# Antibody side chains at the surface of a Leisingera HMA domain

The surface covered by the binder comprised a helix face, the loop following it and nearby residues from the N-terminal part of the target, an HMA domain-containing protein from Leisingera sp. ANG-M7. The binder was an antibody Fv.

Target sequence: MSIVGWRPGVRTIDLINKVKDLKSCRLGVAKREVDLLLASGDFQIGFEIDADDWEEVVRELNSIGVDVEISEGN

Starting Fv: VH: EVQLVESGPALVKPTQTLTLTCSFSGFSLSDSRVSVSWIRQPPGKALEWLALIANVDGNDYITYSSSLKTRLTISKDTSKSQVVLTMTNMDPVDTATYYCARSYARTENGRAGMDLWGRGTLVTVSS VL: QPVLTQPPSASGTPGQRVTISCSGSSSNIGSNSVSWYQQVPGTAPKLLIYGNSNRPSGVPDRFSGSKSATSASLAISGLQSEDEADYYCAARDSSESGDLVFGGGTKLTVL

This is the structural model for those sequences.
Amino acid sequence: MSIVGWRPGVRTIDLINKVKDLKSCRLGVAKREVDLLLASGDFQIGFEIDADDWEEVVRELNSIGVDVEISEGN
Amino acid sequence: EVQLVESGPALVKPTQTLTLTCSFSGFSLSDSRVSVSWIRQPPGKALEWLALIANVDGNDYITYSSSLKTRLTISKDTSKSQVVLTMTNMDPVDTATYYCARSYARTENGRAGMDLWGRGTLVTVSS
Amino acid sequence: QPVLTQPPSASGTPGQRVTISCSGSSSNIGSNSVSWYQQVPGTAPKLLIYGNSNRPSGVPDRFSGSKSATSASLAISGLQSEDEADYYCAARDSSESGDLVFGGGTKLTVL
């Protein structure tokens, strides 16, 4: 699953915290990735997610104001 | 009309600090969809990305090439429509054409590239 | 030793189809969008392809891009003499704090 874009009104702090949780990374790493996503248009935030959780995660990310693309696992 | 123009010294001496200015028109760095990068190209060699500056939620976002970050500083003056790059401790291997380029992020497809480039400015570091 | 590997040269005759490869890794091409730039000698680079396969306005549809796994490809159909240029692929690298990395470039000669 990848965060590939954003919409006007995206809640940046909520996004940083969600990325931190999804990637199990430090807050500073999550902030740098979110900032690059918002700044460049050629960076994507990729993460793995359980098949049981993906609907809720997609709903949460959409409500935060980002677009997601689902890539089927290898 | 949308354009960027690089300016700075054509010749620098080893160990000096290089200062380059990117002057642009037709867009604003207060626009959160816009970023400006610096890229260089040694004569006859490949392109090398140096730095990016953008506006993220009203704050400056800056990132540097990991290999050069200790030598680089990028800043902007939105009121003058300028971006400035400084590079410390210049060496003859830093001889290159230096470009500034704009990227325009499109939220509807989430993808962009550097769609507008300056003509470049050659900087020669004397031996 | 560029992070992205391209053949140093390619050639074709007018009307032919030519492909230029770009080989990377899971942290760059595998994770992030690929862009392609054309550089006519003595000029600044121009964006040909962004987002793996999108053409900016003004780029002919005989230019196409694709990506599979950790590799990308630029295809030029109906080759013309004006296509003689250097071609660079680029992608962000997630293992290097999001550095934009370029391929070494491919010099295309139109015979």

All structures and effects on binding described here came from computation rather than experiment. Binder residues are marked HC (heavy chain) or LC (light chain) and numbered sequentially along each chain, not by an antibody scheme; target residues have no prefix. Each round tested one swap on the incumbent, the best design up to that point.

## Around A39 and the D42–Q44 loop

In round 1, HC S35L ranked far worse than the starting design. The CDR-H1 serine had only grazed A39, and with leucine the complex could not be modelled with confidence. A bulky side chain may not have fitted so close to the helix.

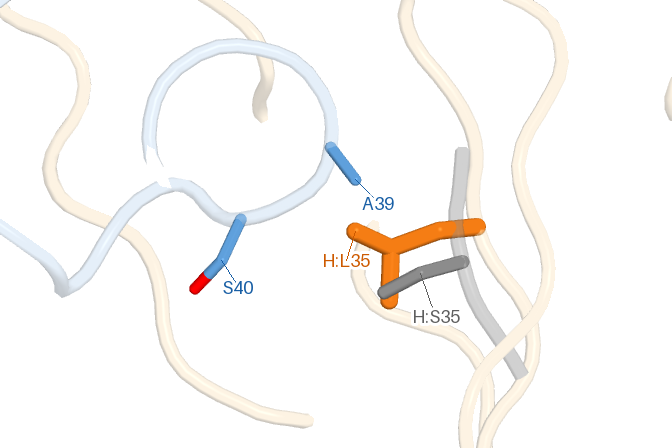
HC S35L near A39 and S40, with the old side chain in gray, the new one in orange and target residues in blue. Dashes in these pictures mark polar contacts in a single prediction; only those that persist from model to model count as bonds in the text.

LC L100F, in round 2, left computed binding about level. In CDR-L3, phenylalanine rested against D42, which leucine had hardly reached, and HC A105 gained a backbone hydrogen bond to W6. A nonpolar ring probably had little to offer an acidic side chain, and the swap was not kept.

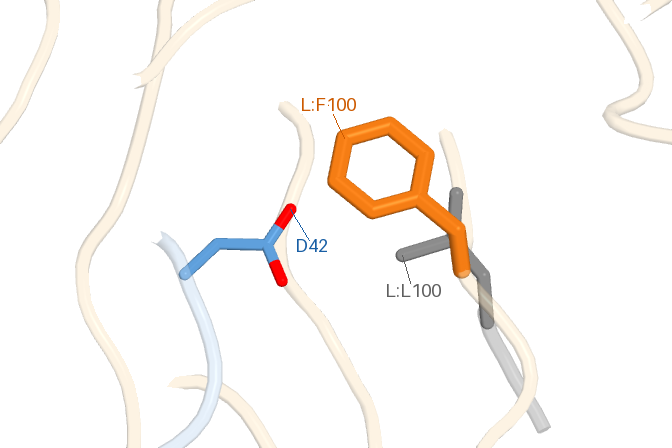
LC L100F beside D42.

Round 3 tested LC N32F, which was computed to be strongly unfavorable. The CDR-L1 asparagine had lain against F43 and hydrogen-bonded to the Q44 backbone. Phenylalanine touched both residues but could not form that bond. The binder also shifted, gaining some heavy-chain contacts while losing others, including the hydrogen bond from HC D57 to T12.

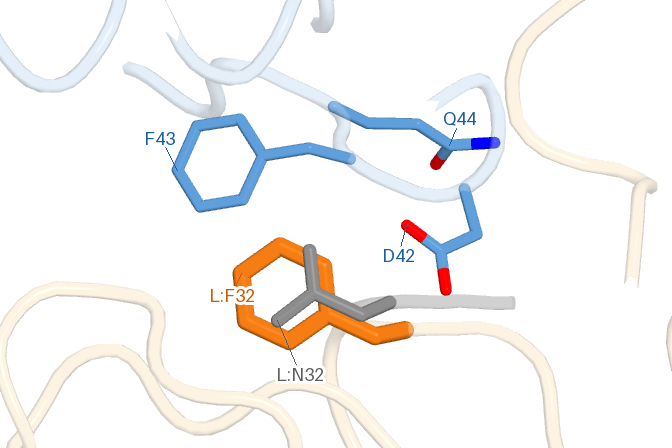
LC N32F with D42, F43 and Q44.

With HC L52P in round 4, the modelled interaction got weaker. Proline met A39 more closely than the CDR-H2 leucine had, but the binder moved, parting HC V56 from A39 and HC Y61 from D35 and breaking the T12 hydrogen bond. Proline's restricted backbone may have distorted the base of the loop.

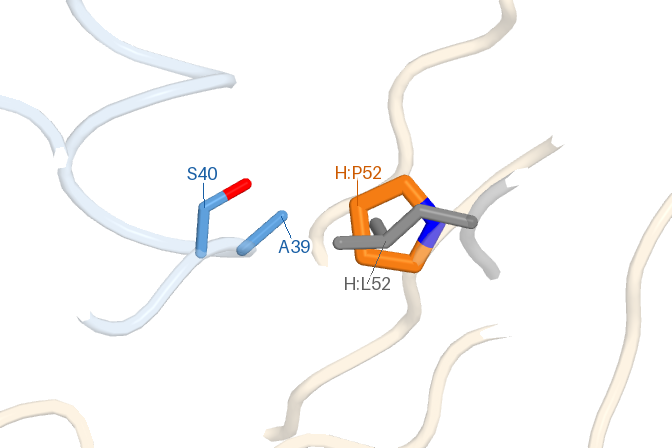
HC L52P near A39 and S40.

## CDR-H2 and CDR-H3

Computed binding went down with HC V56Y in round 5. Valine had sat against L38 and A39, whereas tyrosine reached W6 and V10 and hydrogen-bonded to the V10 backbone. HC D57 lost its bond to T12, and HC Y61 left L36. The new contacts apparently did not repay those given up.

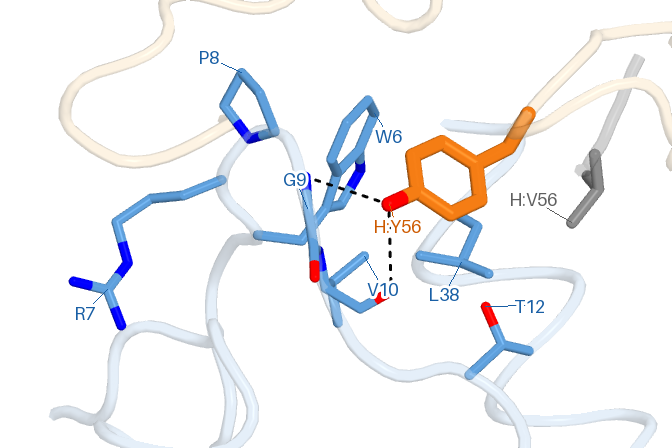
HC V56Y among W6, V10, T12 and L38.

HC R106D ranked worse in round 6. Neither residue made a lasting contact with the target from this CDR-H3 position, and HC R111 gained a backbone hydrogen bond with G41. The contacts did not explain the decline.

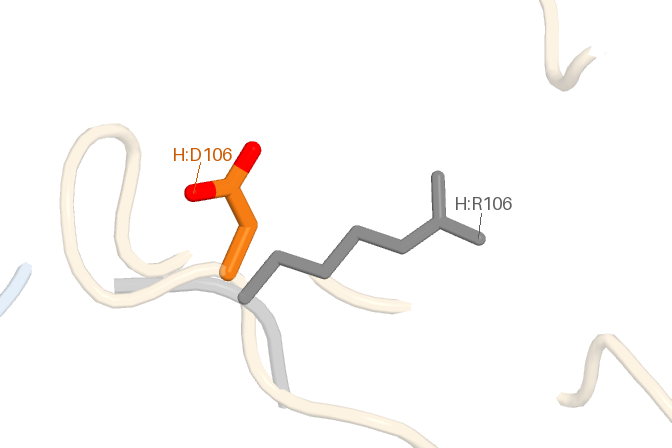
HC R106D, with no target residue close enough to be drawn.

Round 7, HC A112R, made no appreciable difference to the ranking. Alanine's packing against G41 gave way to a hydrogen bond between the two backbones, an interaction that needs no arginine side chain. Although HC S35 also gained a bond to the A39 backbone, the starting design remained the incumbent.

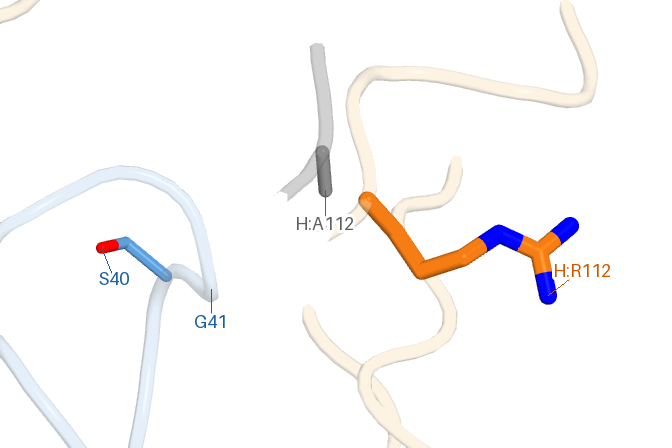
HC A112R beside S40 and G41.

In round 8, HC Y61F was computed to be favorable and was carried forward. Both rings lay across D35, L36 and A39, so no change of partners accounted for the gain. Removing the hydroxyl may have lowered the cost of shielding the ring from water against this partly nonpolar helix face.

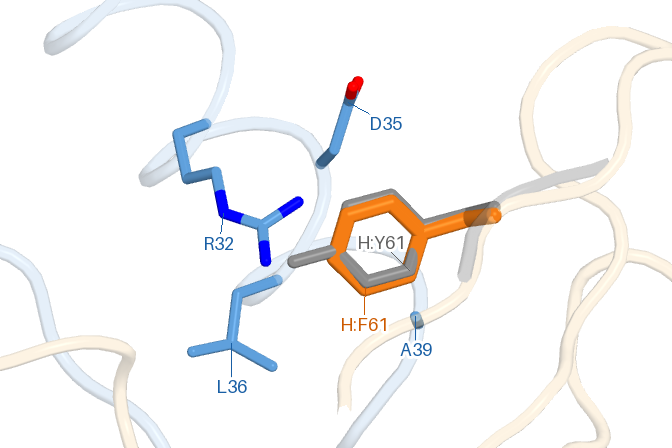
HC Y61F with R32, D35, L36 and A39.

HC L52R followed in round 9 and ranked far below the new incumbent. Leucine had only brushed A39 and S40, and arginine yielded no reliable model of the complex. A long, charged side chain was probably hard to accommodate there.

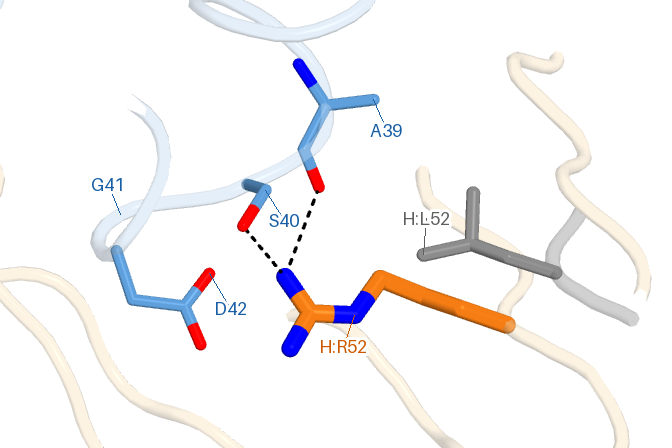
HC L52R near A39, S40, G41 and D42.

With HC R106G in round 10, computed binding went up, and the swap joined HC Y61F in the incumbent. Glycine, like arginine, had no persistent target partner. Elsewhere, HC N109 formed a backbone hydrogen bond with W6, LC S33 bonded to the D42 backbone, and HC L52 settled against S40. Because aspartate had ranked worse here, glycine's conformational freedom seemed a likelier cause than removal of the positive charge alone.

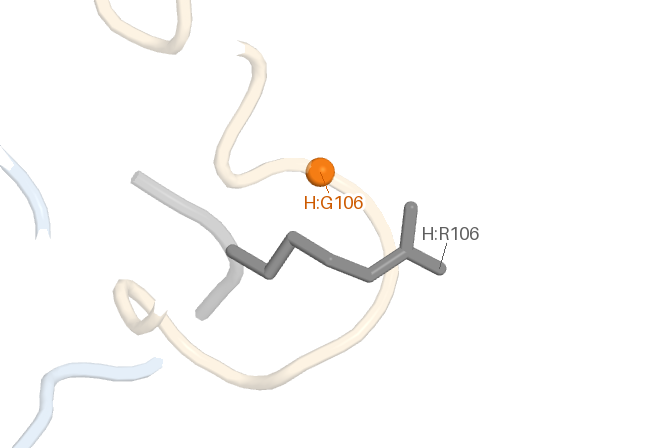
HC R106G, with the old binder laid onto the new pose and no target residue close enough to be drawn.

## The helix face at D35, L36 and A39

Round 11 introduced HC F61H, and the modelled interaction became much weaker. Histidine hydrogen-bonded to D35 and touched L38, but gave up L36 and A39. Contacts of HC V56 with A39 and HC D57 with T12 also disappeared, as did a hydrogen bond from HC T63 to R32. The polar bond appeared to be a poor substitute for nonpolar packing.

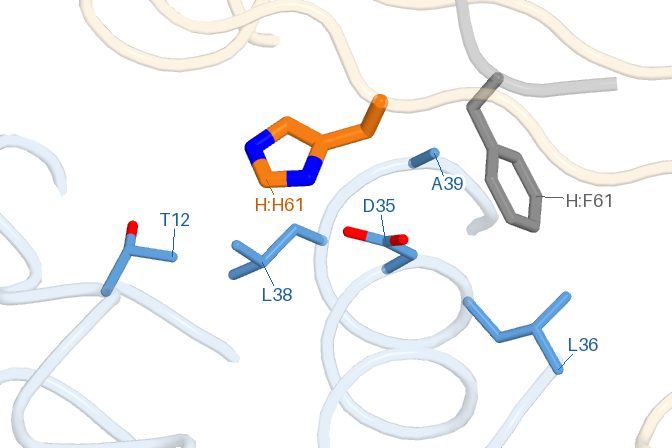
HC F61H with T12, D35, L36, L38 and A39.

HC F61L, in round 12, ranked far worse than the incumbent. Leucine kept D35 and L36 but fell short of A39, and the same neighboring contacts were lost as with histidine. In this design, the phenyl ring seemed to help hold the surrounding residues against the target.

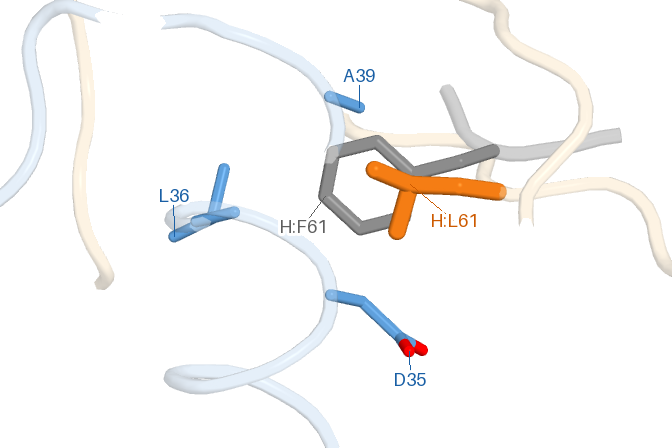
HC F61L against D35, L36 and A39.

In round 13, HC A54Y sent computed binding sharply down. The CDR-H2 alanine had touched only A39, while tyrosine also covered D35 and L36. However, HC V56 came away from L38 and A39, and HC L52 from S40. The large ring probably displaced its neighbors, at a cost that a new salt bridge between HC R111 and E69 did not offset.

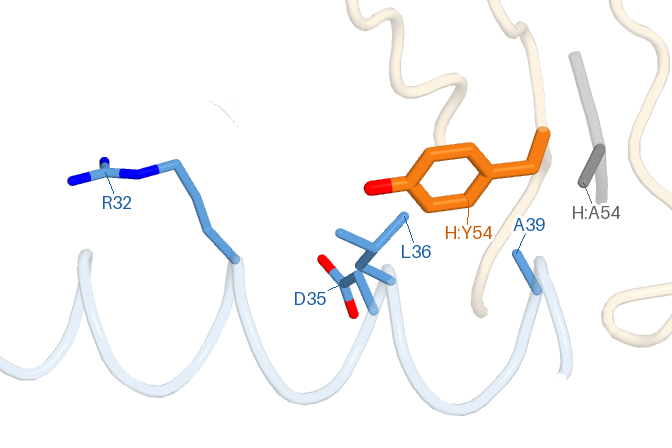
HC A54Y with R32, D35, L36 and A39.

## The A39–D42 segment and the strand at W6

LC L100Y was computed to be unfavorable in round 14. Tyrosine made fuller contact with D42 than leucine had, but the backbone bonds from HC N109 to W6 and HC A112 to G41 were lost, along with HC L52 packing at S40. Phenylalanine had been neutral in an earlier incumbent, so either the hydroxyl or the changed surroundings could have been responsible.

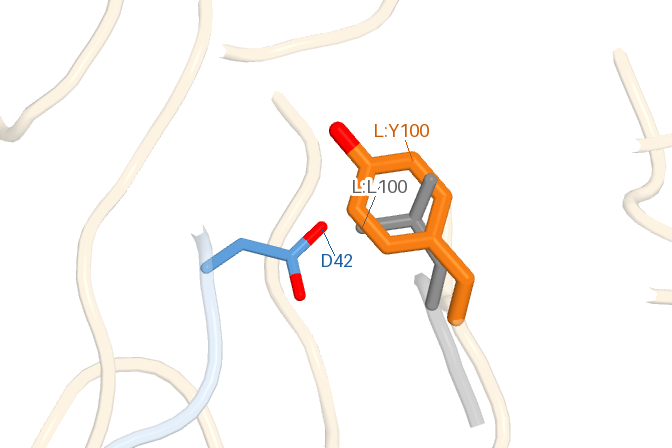
LC L100Y beside D42.

Round 15, LC S33R, greatly weakened the modelled interaction. Arginine reached V4 and formed a salt bridge with E69, but sacrificed the serine's hydrogen bond to the D42 backbone. The bond between HC N109 and W6 went too. A short polar side chain seemed to suit this CDR-L1 site better than a long one reaching for a charge.

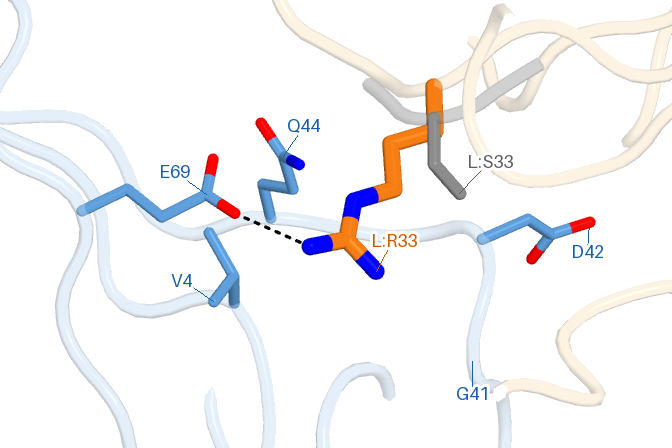
LC S33R with V4, G41, D42, Q44 and E69.

Computed binding fell with HC S35A in round 16. In the incumbent, the serine hydrogen-bonded to the A39 backbone; alanine lacked the hydroxyl and scarcely met A39. The HC N109 and HC A112 backbone bonds were also lost. Together with the leucine result, this suggested a need for both small size and a hydrogen-bonding group.

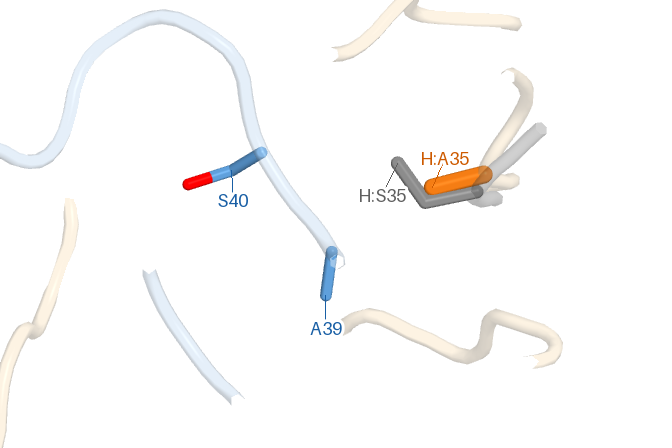
HC S35A near A39 and S40.

In round 17, HC A105P ranked better and was kept. Alanine had made only glancing contact with W6, whereas proline nestled against W6, S40 and G41. HC R33 also came to rest on W6, although HC V56 lost A39. The proline ring probably filled space beside the tryptophan and may have steadied CDR-H3.

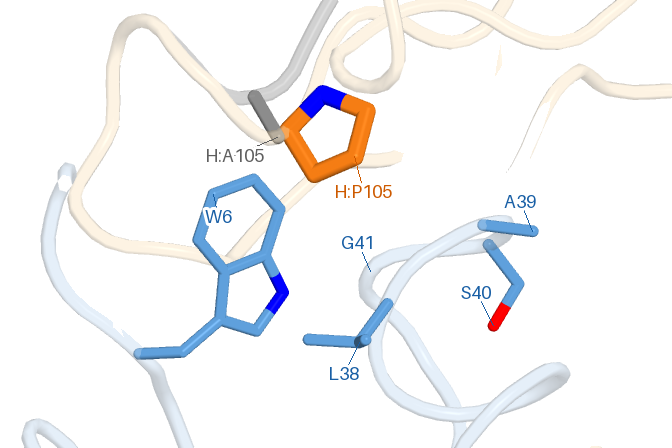
HC A105P with W6, L38, A39, S40 and G41.

Round 18 applied HC F61L to this incumbent, and computed binding was essentially unchanged, so phenylalanine stayed. Leucine again missed A39, but HC P105 moved its contact from S40 to A39, and the neighboring losses of round 12 were not repeated. Proline may have compensated for the smaller side chain, making a previously costly swap tolerable.

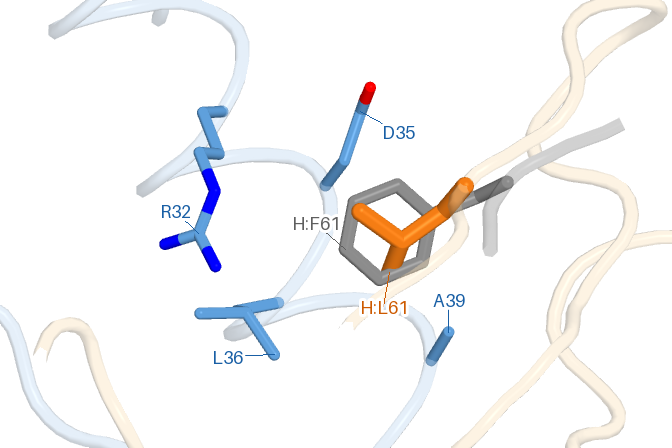
HC F61L with R32, D35, L36 and A39.

## The interface as a whole

The best design carried HC Y61F + HC A105P + HC R106G. It ranked far better than the start, and its interface was predicted with confidence.

Final Fv: VH: EVQLVESGPALVKPTQTLTLTCSFSGFSLSDSRVSVSWIRQPPGKALEWLALIANVDGNDFITYSSSLKTRLTISKDTSKSQVVLTMTNMDPVDTATYYCARSYPGTENGRAGMDLWGRGTLVTVSS VL: QPVLTQPPSASGTPGQRVTISCSGSSSNIGSNSVSWYQQVPGTAPKLLIYGNSNRPSGVPDRFSGSKSATSASLAISGLQSEDEADYYCAARDSSESGDLVFGGGTKLTVL

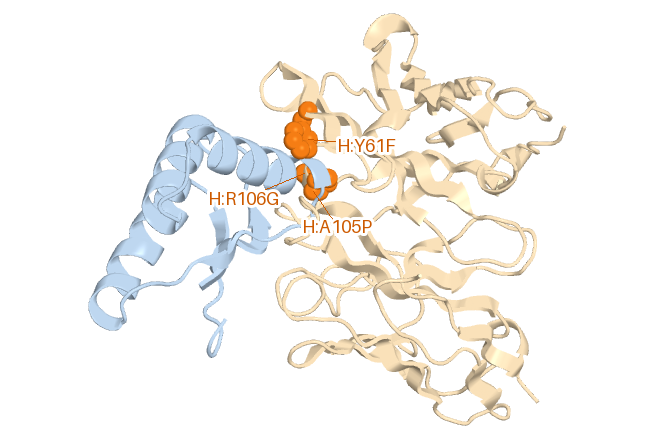
The final complex, with the target in pale blue, the binder in pale orange and side chains that differ from the start as orange spheres.

On the helix, the predictions favored nonpolar side chains of fitting size: phenylalanine at HC 61 across D35, L36 and A39, valine at HC 56 against D35 and L38, and a small alanine at HC 54. Leucine at HC 61 was tolerated only once HC P105 was present. In CDR-H3, they favored proline at HC 105 against W6, S40 and G41, followed by a glycine that made no steady contact itself.

Much of the remaining modelled interface relied on hydrogen bonds to the target's backbone. Short polar side chains supplied them from HC S35 to A39, LC S33 to D42 and LC N32 to Q44, while the main chain of HC N109 and HC G110 paired with W6, and that of HC A112 with G41. HC D57 bonded to T12, and salt bridges joined LC R92 to D42 and HC R111 to D67, although these binder residues were never swapped.

The predictions disfavored added bulk at HC 35, HC 54 and HC 56, proline or arginine at HC 52, histidine at HC 61, aspartate at HC 106 and tyrosine at LC 100. They also consistently favored keeping the short side chains that bonded to the target's backbone, even where a replacement offered more packing or a new salt bridge.